The target was the MJ1316 RNA cyclic group end recognition domain-containing protein from Methanomicrobiales.

Target sequence: MRTSQALLLRYRHDPSFEFSRVLVTYVDRGAPGDLSSVGGGEIVRLGPGFFDVLREERAVTVPYHRIRRISYDGVVVWEKE

Starting antibody Fv, with the heavy chain (HC) and light chain (LC) each numbered sequentially: VH: QVQLVQSGGGLVKPGGSLRLSCAASGFTFSRYYMSWIRQAPGKGLEWVSDINPDGSKTEYADFVKGRLTISRDNVKNSMYLHMNSLRVEDTAVYYCARRDPSFDVWGQGTLVTVSA VL: EIVMTQSPGTLSLSPGETATLSCRASQMDEDYTLAWYQQRRGQAPRLLIYGTSGRFTDTPDRFRGSGSGTDFILTISRLEPEDFAVYYCQYETRTPTTFGQGTKLEIK

This is the structural model for those sequences.
Amino acid sequence: MRTSQALLLRYRHDPSFEFSRVLVTYVDRGAPGDLSSVGGGEIVRLGPGFFDVLREERAVTVPYHRIRRISYDGVVVWEKE
Amino acid sequence: QVQLVQSGGGLVKPGGSLRLSCAASGFTFSRYYMSWIRQAPGKGLEWVSDINPDGSKTEYADFVKGRLTISRDNVKNSMYLHMNSLRVEDTAVYYCARRDPSFDVWGQGTLVTVSA
Amino acid sequence: EIVMTQSPGTLSLSPGETATLSCRASQMDEDYTLAWYQQRRGQAPRLLIYGTSGRFTDTPDRFRGSGSGTDFILTISRLEPEDFAVYYCQYETRTPTTFGQGTKLEIK
Repeated sequence: MRTSQALLLRYRHDPSFEFSRVLVTYVDRGAPGDLSSVGGGEIVRLGPGFFDVLREERAVTVPYHRIRRISYDGVVVWEKE
Repeated sequence: QVQLVQSGGGLVKPGGSLRLSCAASGFTFSRYYMSWIRQAPGKGLEWVSDINPDGSKTEYADFVKGRLTISRDNVKNSMYLHMNSLRVEDTAVYYCARRDPSFDVWGQGTLVTVSA
Repeated sequence: EIVMTQSPGTLSLSPGETATLSCRASQMDEDYTLAWYQQRRGQAPRLLIYGTSGRFTDTPDRFRGSGSGTDFILTISRLEPEDFAVYYCQYETRTPTTFGQGTKLEIK
């Protein structure tokens, strides 16, 4: 299991956290700076190699390896080198 | 309180039809994948079907063979299993569940009995 | 398709003892998430362990999930009467998903 996936699962299921305070920044070719960000409220599924996000009323699948940064409550908690 | 409440089971003859219902409350239903899982008497858990948040994508176990159809109504916060051409081997308790990605919320189960 | 094989089929123990339940996947997939569920007699299943080792809400700390590759363990320390139930593992993959056949933990 990838470290980013395990961290997202913890924020998702551990009652001491609120998943809506998560922000995930990932590689998105074509977006400004080739990066996009999604809040926990827009993540509809955490899967075994990907997560699904709502974008413009449709689900888009993003592999975990595209994640560059995860923040919680505005504080960076994980970042890819 | 996060809750899934099921209804719609019963006794039906082979070849018959039923519709199972699963009503959600206490969470934003339209944001979640939903699933059906079944359990034959004295047996283990068997995944039946998934449906994505907006209902545009569905997946089924191979044994379904087009006889069972999952659907959802995000206005009514409800999910359904439309069961047709039922066979004796479809006799089971059917559970609805929220998927994230494990099955973290379960309904109480609905018994479907298929018997001549 | 990945087959999940649980062992033992039935485990007979007394309160206060430690239970060790095994789950083996027929093939390895590094992207899979493993979960453990408890089903008490006459009840719906409930999630105990997510992500191989994460304890879900209200899961007591005596429940510990571990493992890697194809071999996974649920350990239940200091068994309480309410722990005598059936336990299922689930190797979460893309759809379709599969469950193990279950391990019944019964009072000796």

All structures and binding effects described here were predicted by computation, and none was measured in the laboratory.

The first mutant, HC N52->D, changed a CDR-H2 residue that had no stable contact with the target. The predicted interaction gained strength over the starting design, and the mutant became the incumbent. The aspartate made no stable contact either, but HC R31 gained a backbone hydrogen bond to target R45, LC T33 packed on target Q5, and LC Y50 bonded to the backbone of target D14, while LC F56 left target H13. The benefit was probably indirect.

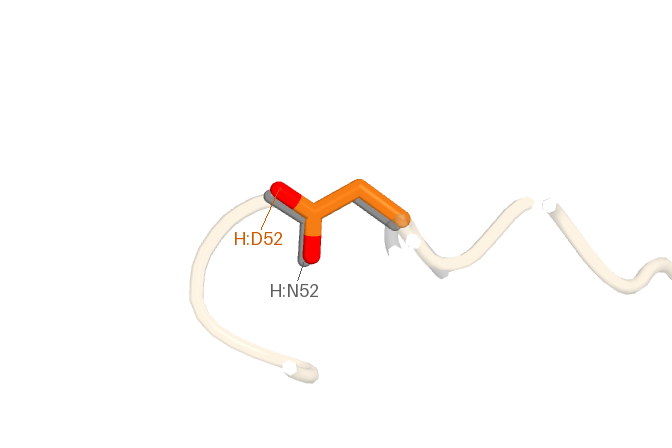
HC N52->D, with no target residue near enough to draw; close-ups show the old side chain in gray, the new one in orange and target residues in blue. Each close-up shows one of several predicted models, with close polar atoms joined by dashes; the discussion ignores those that don't recur across predictions.

LC T52->V replaced a CDR-L2 threonine that also lacked a lasting contact. Predicted affinity was higher than the incumbent's, and the mutation was kept. The valine only grazed target M1, but the pose shifted: LC D31 formed a salt bridge with target R2 and packed on target G49, and LC Y32 packed on target M1. HC R31 lost its new bond, and HC Y33 left target G47 and P48. Closer engagement of the target's N-terminus may have outweighed these losses.

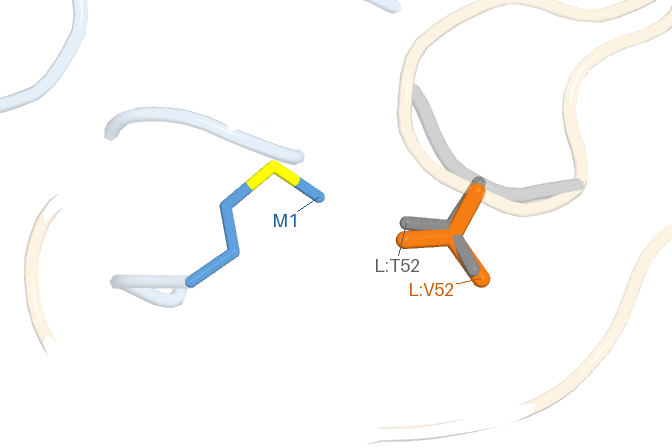
LC T52->V beside target M1.

HC D100->Y altered a CDR-H3 aspartate that formed a salt bridge with target R12, packed on target H13 and made a backbone hydrogen bond to it. With this mutation, the target was expected to be held far more weakly, and the incumbent stayed. No reliable pose emerged. Loss of the charge pair, the bulk of the ring, or both were likely responsible.

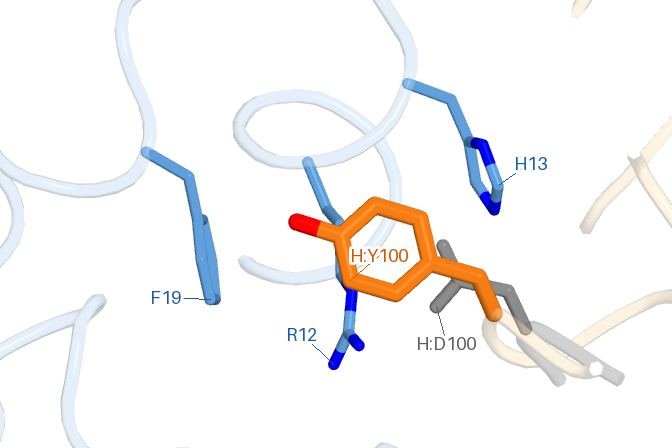
HC D100->Y with target R12, H13 and F19.

LC G51->K placed a long, charged side chain where a CDR-L2 glycine had lightly touched target M1 and L9. Predicted binding dropped sharply, and the mutant was discarded. The complex could not be modelled with confidence. The lysine probably lacked room, and its charge may have been unwelcome near target R2.

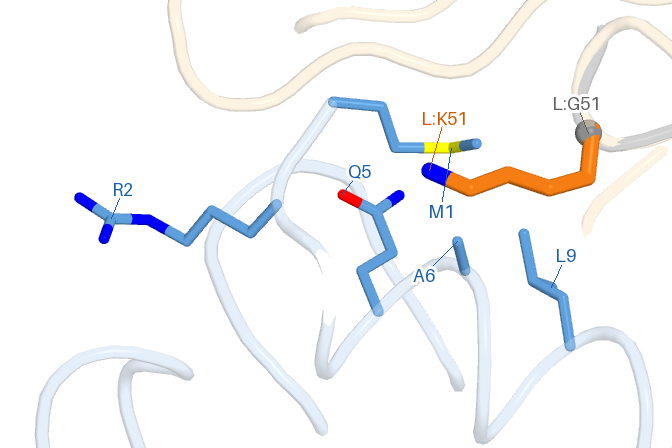
LC G51->K, overlaid on the earlier pose, with target M1, R2, Q5, A6 and L9.

HC P53->V changed a CDR-H2 proline that had packed on target V44 at the start but no longer did so steadily. The modelled interaction gained strength, and this mutant became the incumbent. The valine packed on target V44, suggesting that a compact, branched hydrophobic group suited this strand.

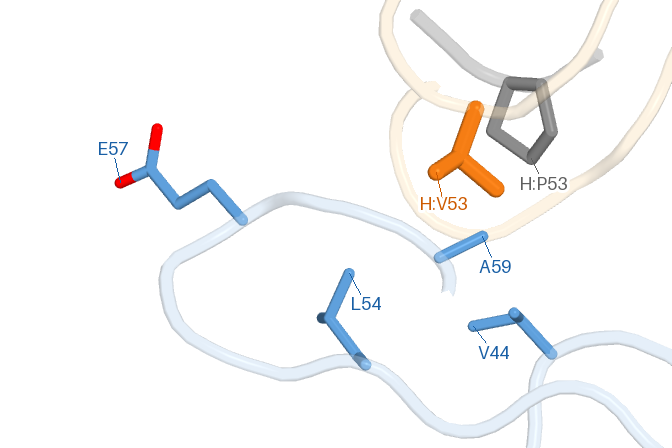
HC P53->V with target V44, L54, E57 and A59.

HC V53->K then replaced that valine and its contact with target V44. Predicted affinity was lower, so valine was retained. The lysine still packed on target V44 and bonded to its backbone, and LC Y50 picked up target R10. However, HC R31 lost its hold on target G41 and L54, and HC Y33 lost its hydrogen bond to target D52. The longer side chain apparently gained a bond at its neighbours' expense.

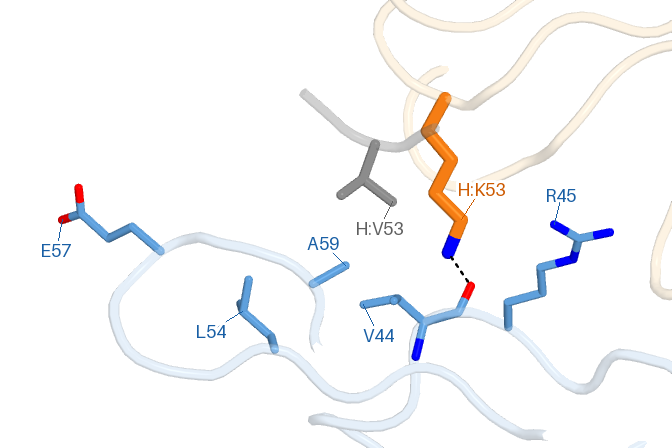
HC V53->K with target V44, R45, L54, E57 and A59.

HC P101->A removed a CDR-H3 proline ring that packed on target L9 and L46. The target was expected to be held more weakly, and the incumbent stood. Alanine reached only target L46. HC D100 lost its backbone bond to target H13, although it gained packing on target R12, as did LC Y50 on target R10. Alanine seemingly gave up hydrophobic contact without offering a polar one in return.

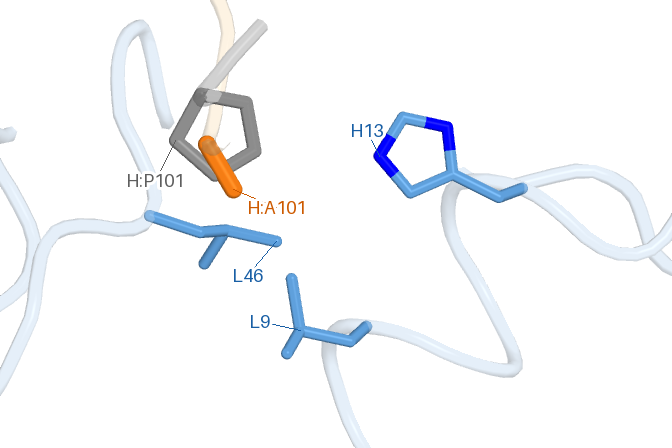
HC P101->A with target L9, H13 and L46.

The next mutant was HC P101->G/LC D31->P/LC T57->V/LC R94->Y. Besides the proline's leucine contacts, it involved the LC D31 salt bridge to target R2, a faint LC T57 contact with target H13, and LC R94, which bonded to the backbone of target G49 and packed on target F50. Computed binding fell steeply, and none of the mutations was kept. The glycine scarcely reached target L46, and the valine brushed target P15. LC P31 packed on target P48 and G49, and LC Y94 on target G49 and F50. This packing probably could not replace the lost polar bonds and leucine contacts, though no single cause was isolated.

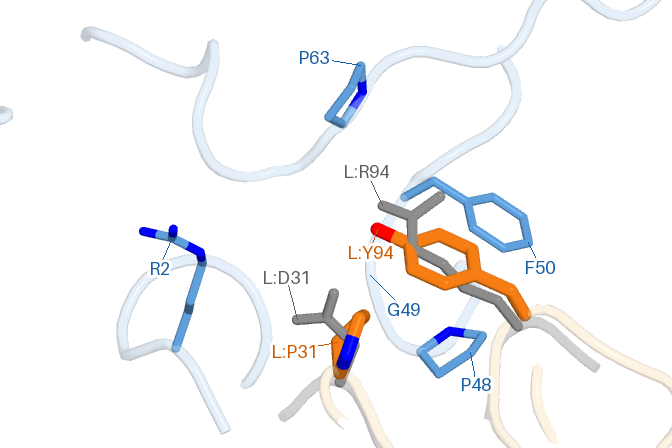
LC R94->Y and LC D31->P with target R2, P48, G49, F50 and P63.

HC D104->E lengthened a CDR-H3 residue in marginal contact with target H13. The predicted interaction kept about the same strength, and the incumbent was unchanged. The glutamate was equally peripheral, which likely explained the tolerance. A new bond from HC K57 to the backbone of target A59 brought no evident benefit.

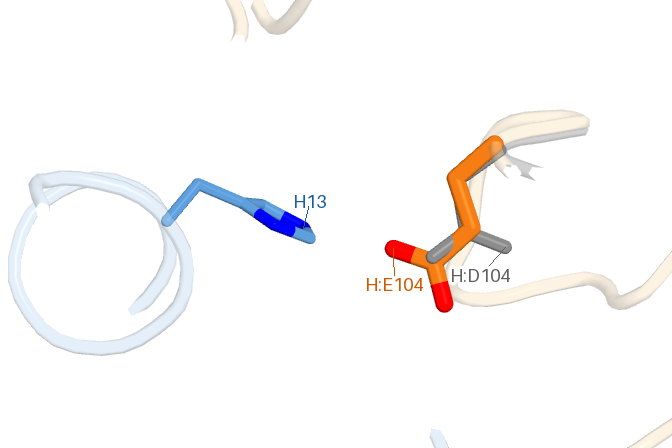
HC D104->E beside target H13.

LC Y32->S removed a CDR-L1 ring that packed on target M1. Predicted affinity was far lower, and the tyrosine stayed. Serine only skimmed target Q5, and LC F56 lost packing on target H13. The ring may have helped seat the light chain against the target's N-terminus.

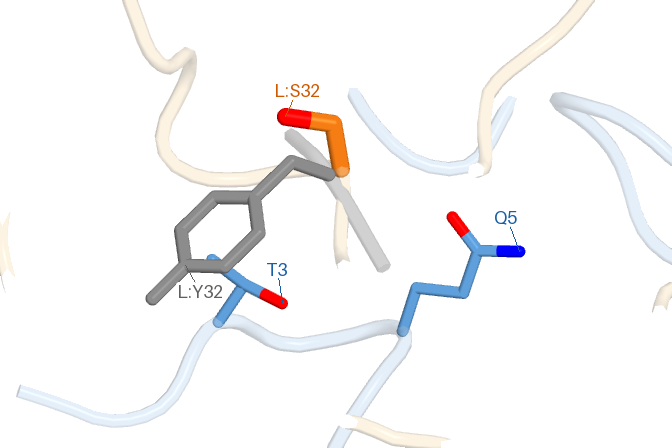
LC Y32->S with target T3 and Q5.

HC Y33->D/HC K57->Q/HC R99->I/LC D31->Y changed residues in several loops. HC Y33 had packed on target R45 and bonded to target D52, HC K57 had grazed target A59 and T61, HC R99 had lain near the like charge of target R45, and LC D31 had paired with target R2. The target was expected to be held much more weakly, and the set was rejected. No credible pose was obtained. Placing an acid near target D52 and removing the partner of target R2 were plausible, unseparated causes.

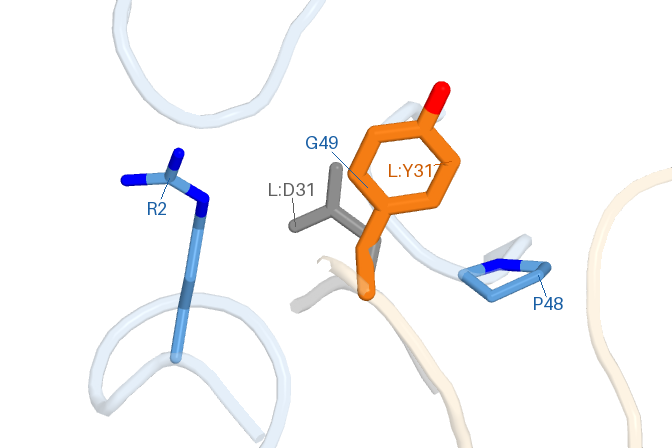
LC D31->Y, overlaid on the earlier pose, with target R2, P48 and G49.

HC Y33->H/HC R99->L/HC P101->S/LC T33->N revisited the residues facing target R45 and D52 and the proline on target L9 and L46. It also changed a threonine in light contact with target M1, Q5, L9 and P48. Predicted binding rose, and the whole set entered the incumbent. The histidine preserved the tyrosine's contacts, the leucine packed on target R45, and the asparagine remained marginal. The serine packed on target L46 and, unlike alanine, hydrogen-bonded to target H13. HC D100 left target H13 and made a backbone bond to target R45, HC V53 reached target A59, and LC Y32 gained a backbone bond to target Q5. Relief of charge repulsion and the serine's bond may both have helped, but neither was tested alone.

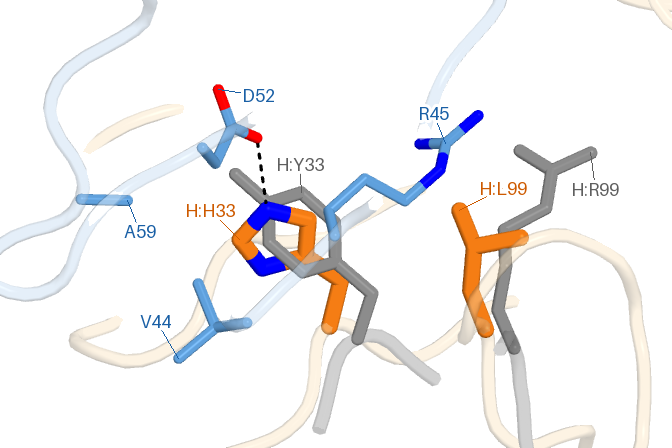
HC Y33->H and HC R99->L with target V44, R45, D52 and A59.

HC S56->Q extended a CDR-H2 residue with no persistent contact. The modelled interaction stayed at about the incumbent's strength, and the mutation was not adopted. Glutamine just reached target R58, and HC S101 gained a backbone bond to target R45. The position seemed too peripheral to matter much.

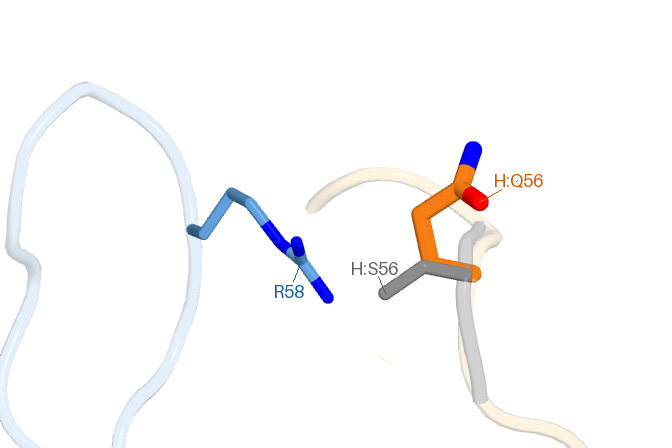
HC S56->Q beside target R58.

In HC Y32->D/HC D100->N/LC Y32->R/LC Y50->L, the original residues had, respectively, grazed target R12, formed a salt bridge with it, bonded to target Q5, and packed on target L9 and H13. Predicted affinity was much lower, and the incumbent remained. The pose shifted, leaving HC D32 and LC R32 only brushing target V44 and P48. HC N100 kept the backbone bond to target R45 but not the salt bridge, and LC L50 retained only target H13. Several losses probably compounded.

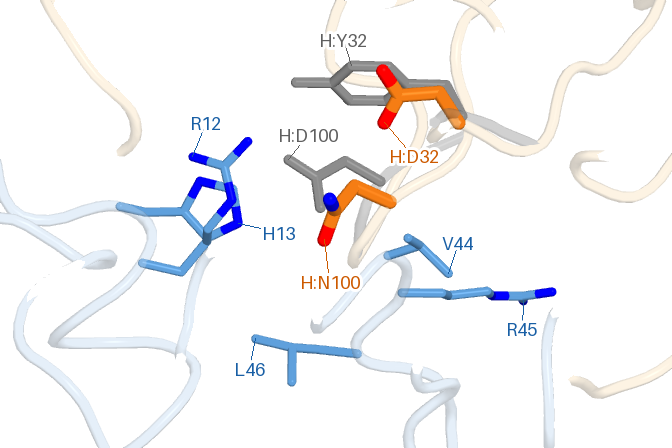
HC D100->N and HC Y32->D with target R12, H13, V44, R45 and L46.

HC L99->F/HC D100->S/LC Y32->W/LC R94->D changed the residues engaging target R45, R12, Q5 and F50, respectively. The target was expected to be held far less tightly, and the mutant was dropped. The phenylalanine still packed on target R45, the serine made a backbone bond with target L46, the tryptophan packed on target M1, and the aspartate merely grazed target P48. LC Y50 gained target R10, but HC H33 lost target D52 and HC V53 lost target A59. The missing salt bridge to target R12 was again a suspect, among others.

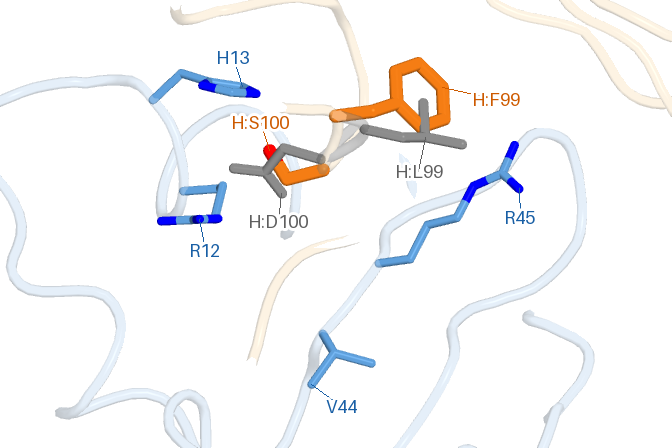
HC D100->S and HC L99->F with target R12, H13, V44 and R45.

The best design carried HC Y33->H/N52->D/P53->V/R99->L/P101->S and LC T33->N/T52->V. It had a confidently modelled interface and was predicted to bind far better than the starting design.

Final sequence: VH: QVQLVQSGGGLVKPGGSLRLSCAASGFTFSRYHMSWIRQAPGKGLEWVSDIDVDGSKTEYADFVKGRLTISRDNVKNSMYLHMNSLRVEDTAVYYCARLDSSFDVWGQGTLVTVSA VL: EIVMTQSPGTLSLSPGETATLSCRASQMDEDYNLAWYQQRRGQAPRLLIYGVSGRFTDTPDRFRGSGSGTDFILTISRLEPEDFAVYYCQYETRTPTTFGQGTKLEIK

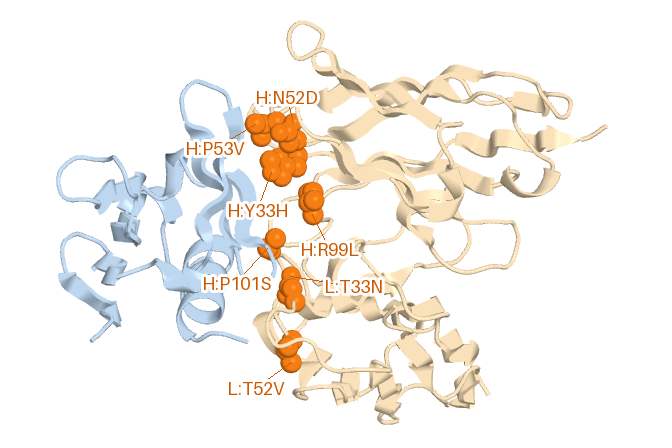
The final complex, with the target in pale blue, the binder in pale orange and the mutated side chains as orange spheres.

Overall, the predictions favored acidic partners for the target's arginines: HC D100 for R12, LC D31 for R2, HC D54 for R58 and LC E92 for R45. Every mutant that replaced HC D100 or LC D31 fared much worse, although only HC D100 was changed alone, and the other two were untested. The favored design also placed a compact hydrophobe at HC 53 against target V44 and A59, a leucine at HC 99 on target R45, and a hydrogen-bonding ring at HC 33 facing target D52. HC 101 accepted proline or, within a combined mutant, a serine bonding to target H13. Tyrosines at LC 32 and LC 50 met the target's N-terminal region, LC R94 covered target F50, and HC R31 paired with target E42. The predictions disfavored lysine at LC 51 or HC 53, tyrosine at HC 100, alanine at HC 101 and serine at LC 32, while conservative or polar swaps at HC 104 and HC 56 made little difference.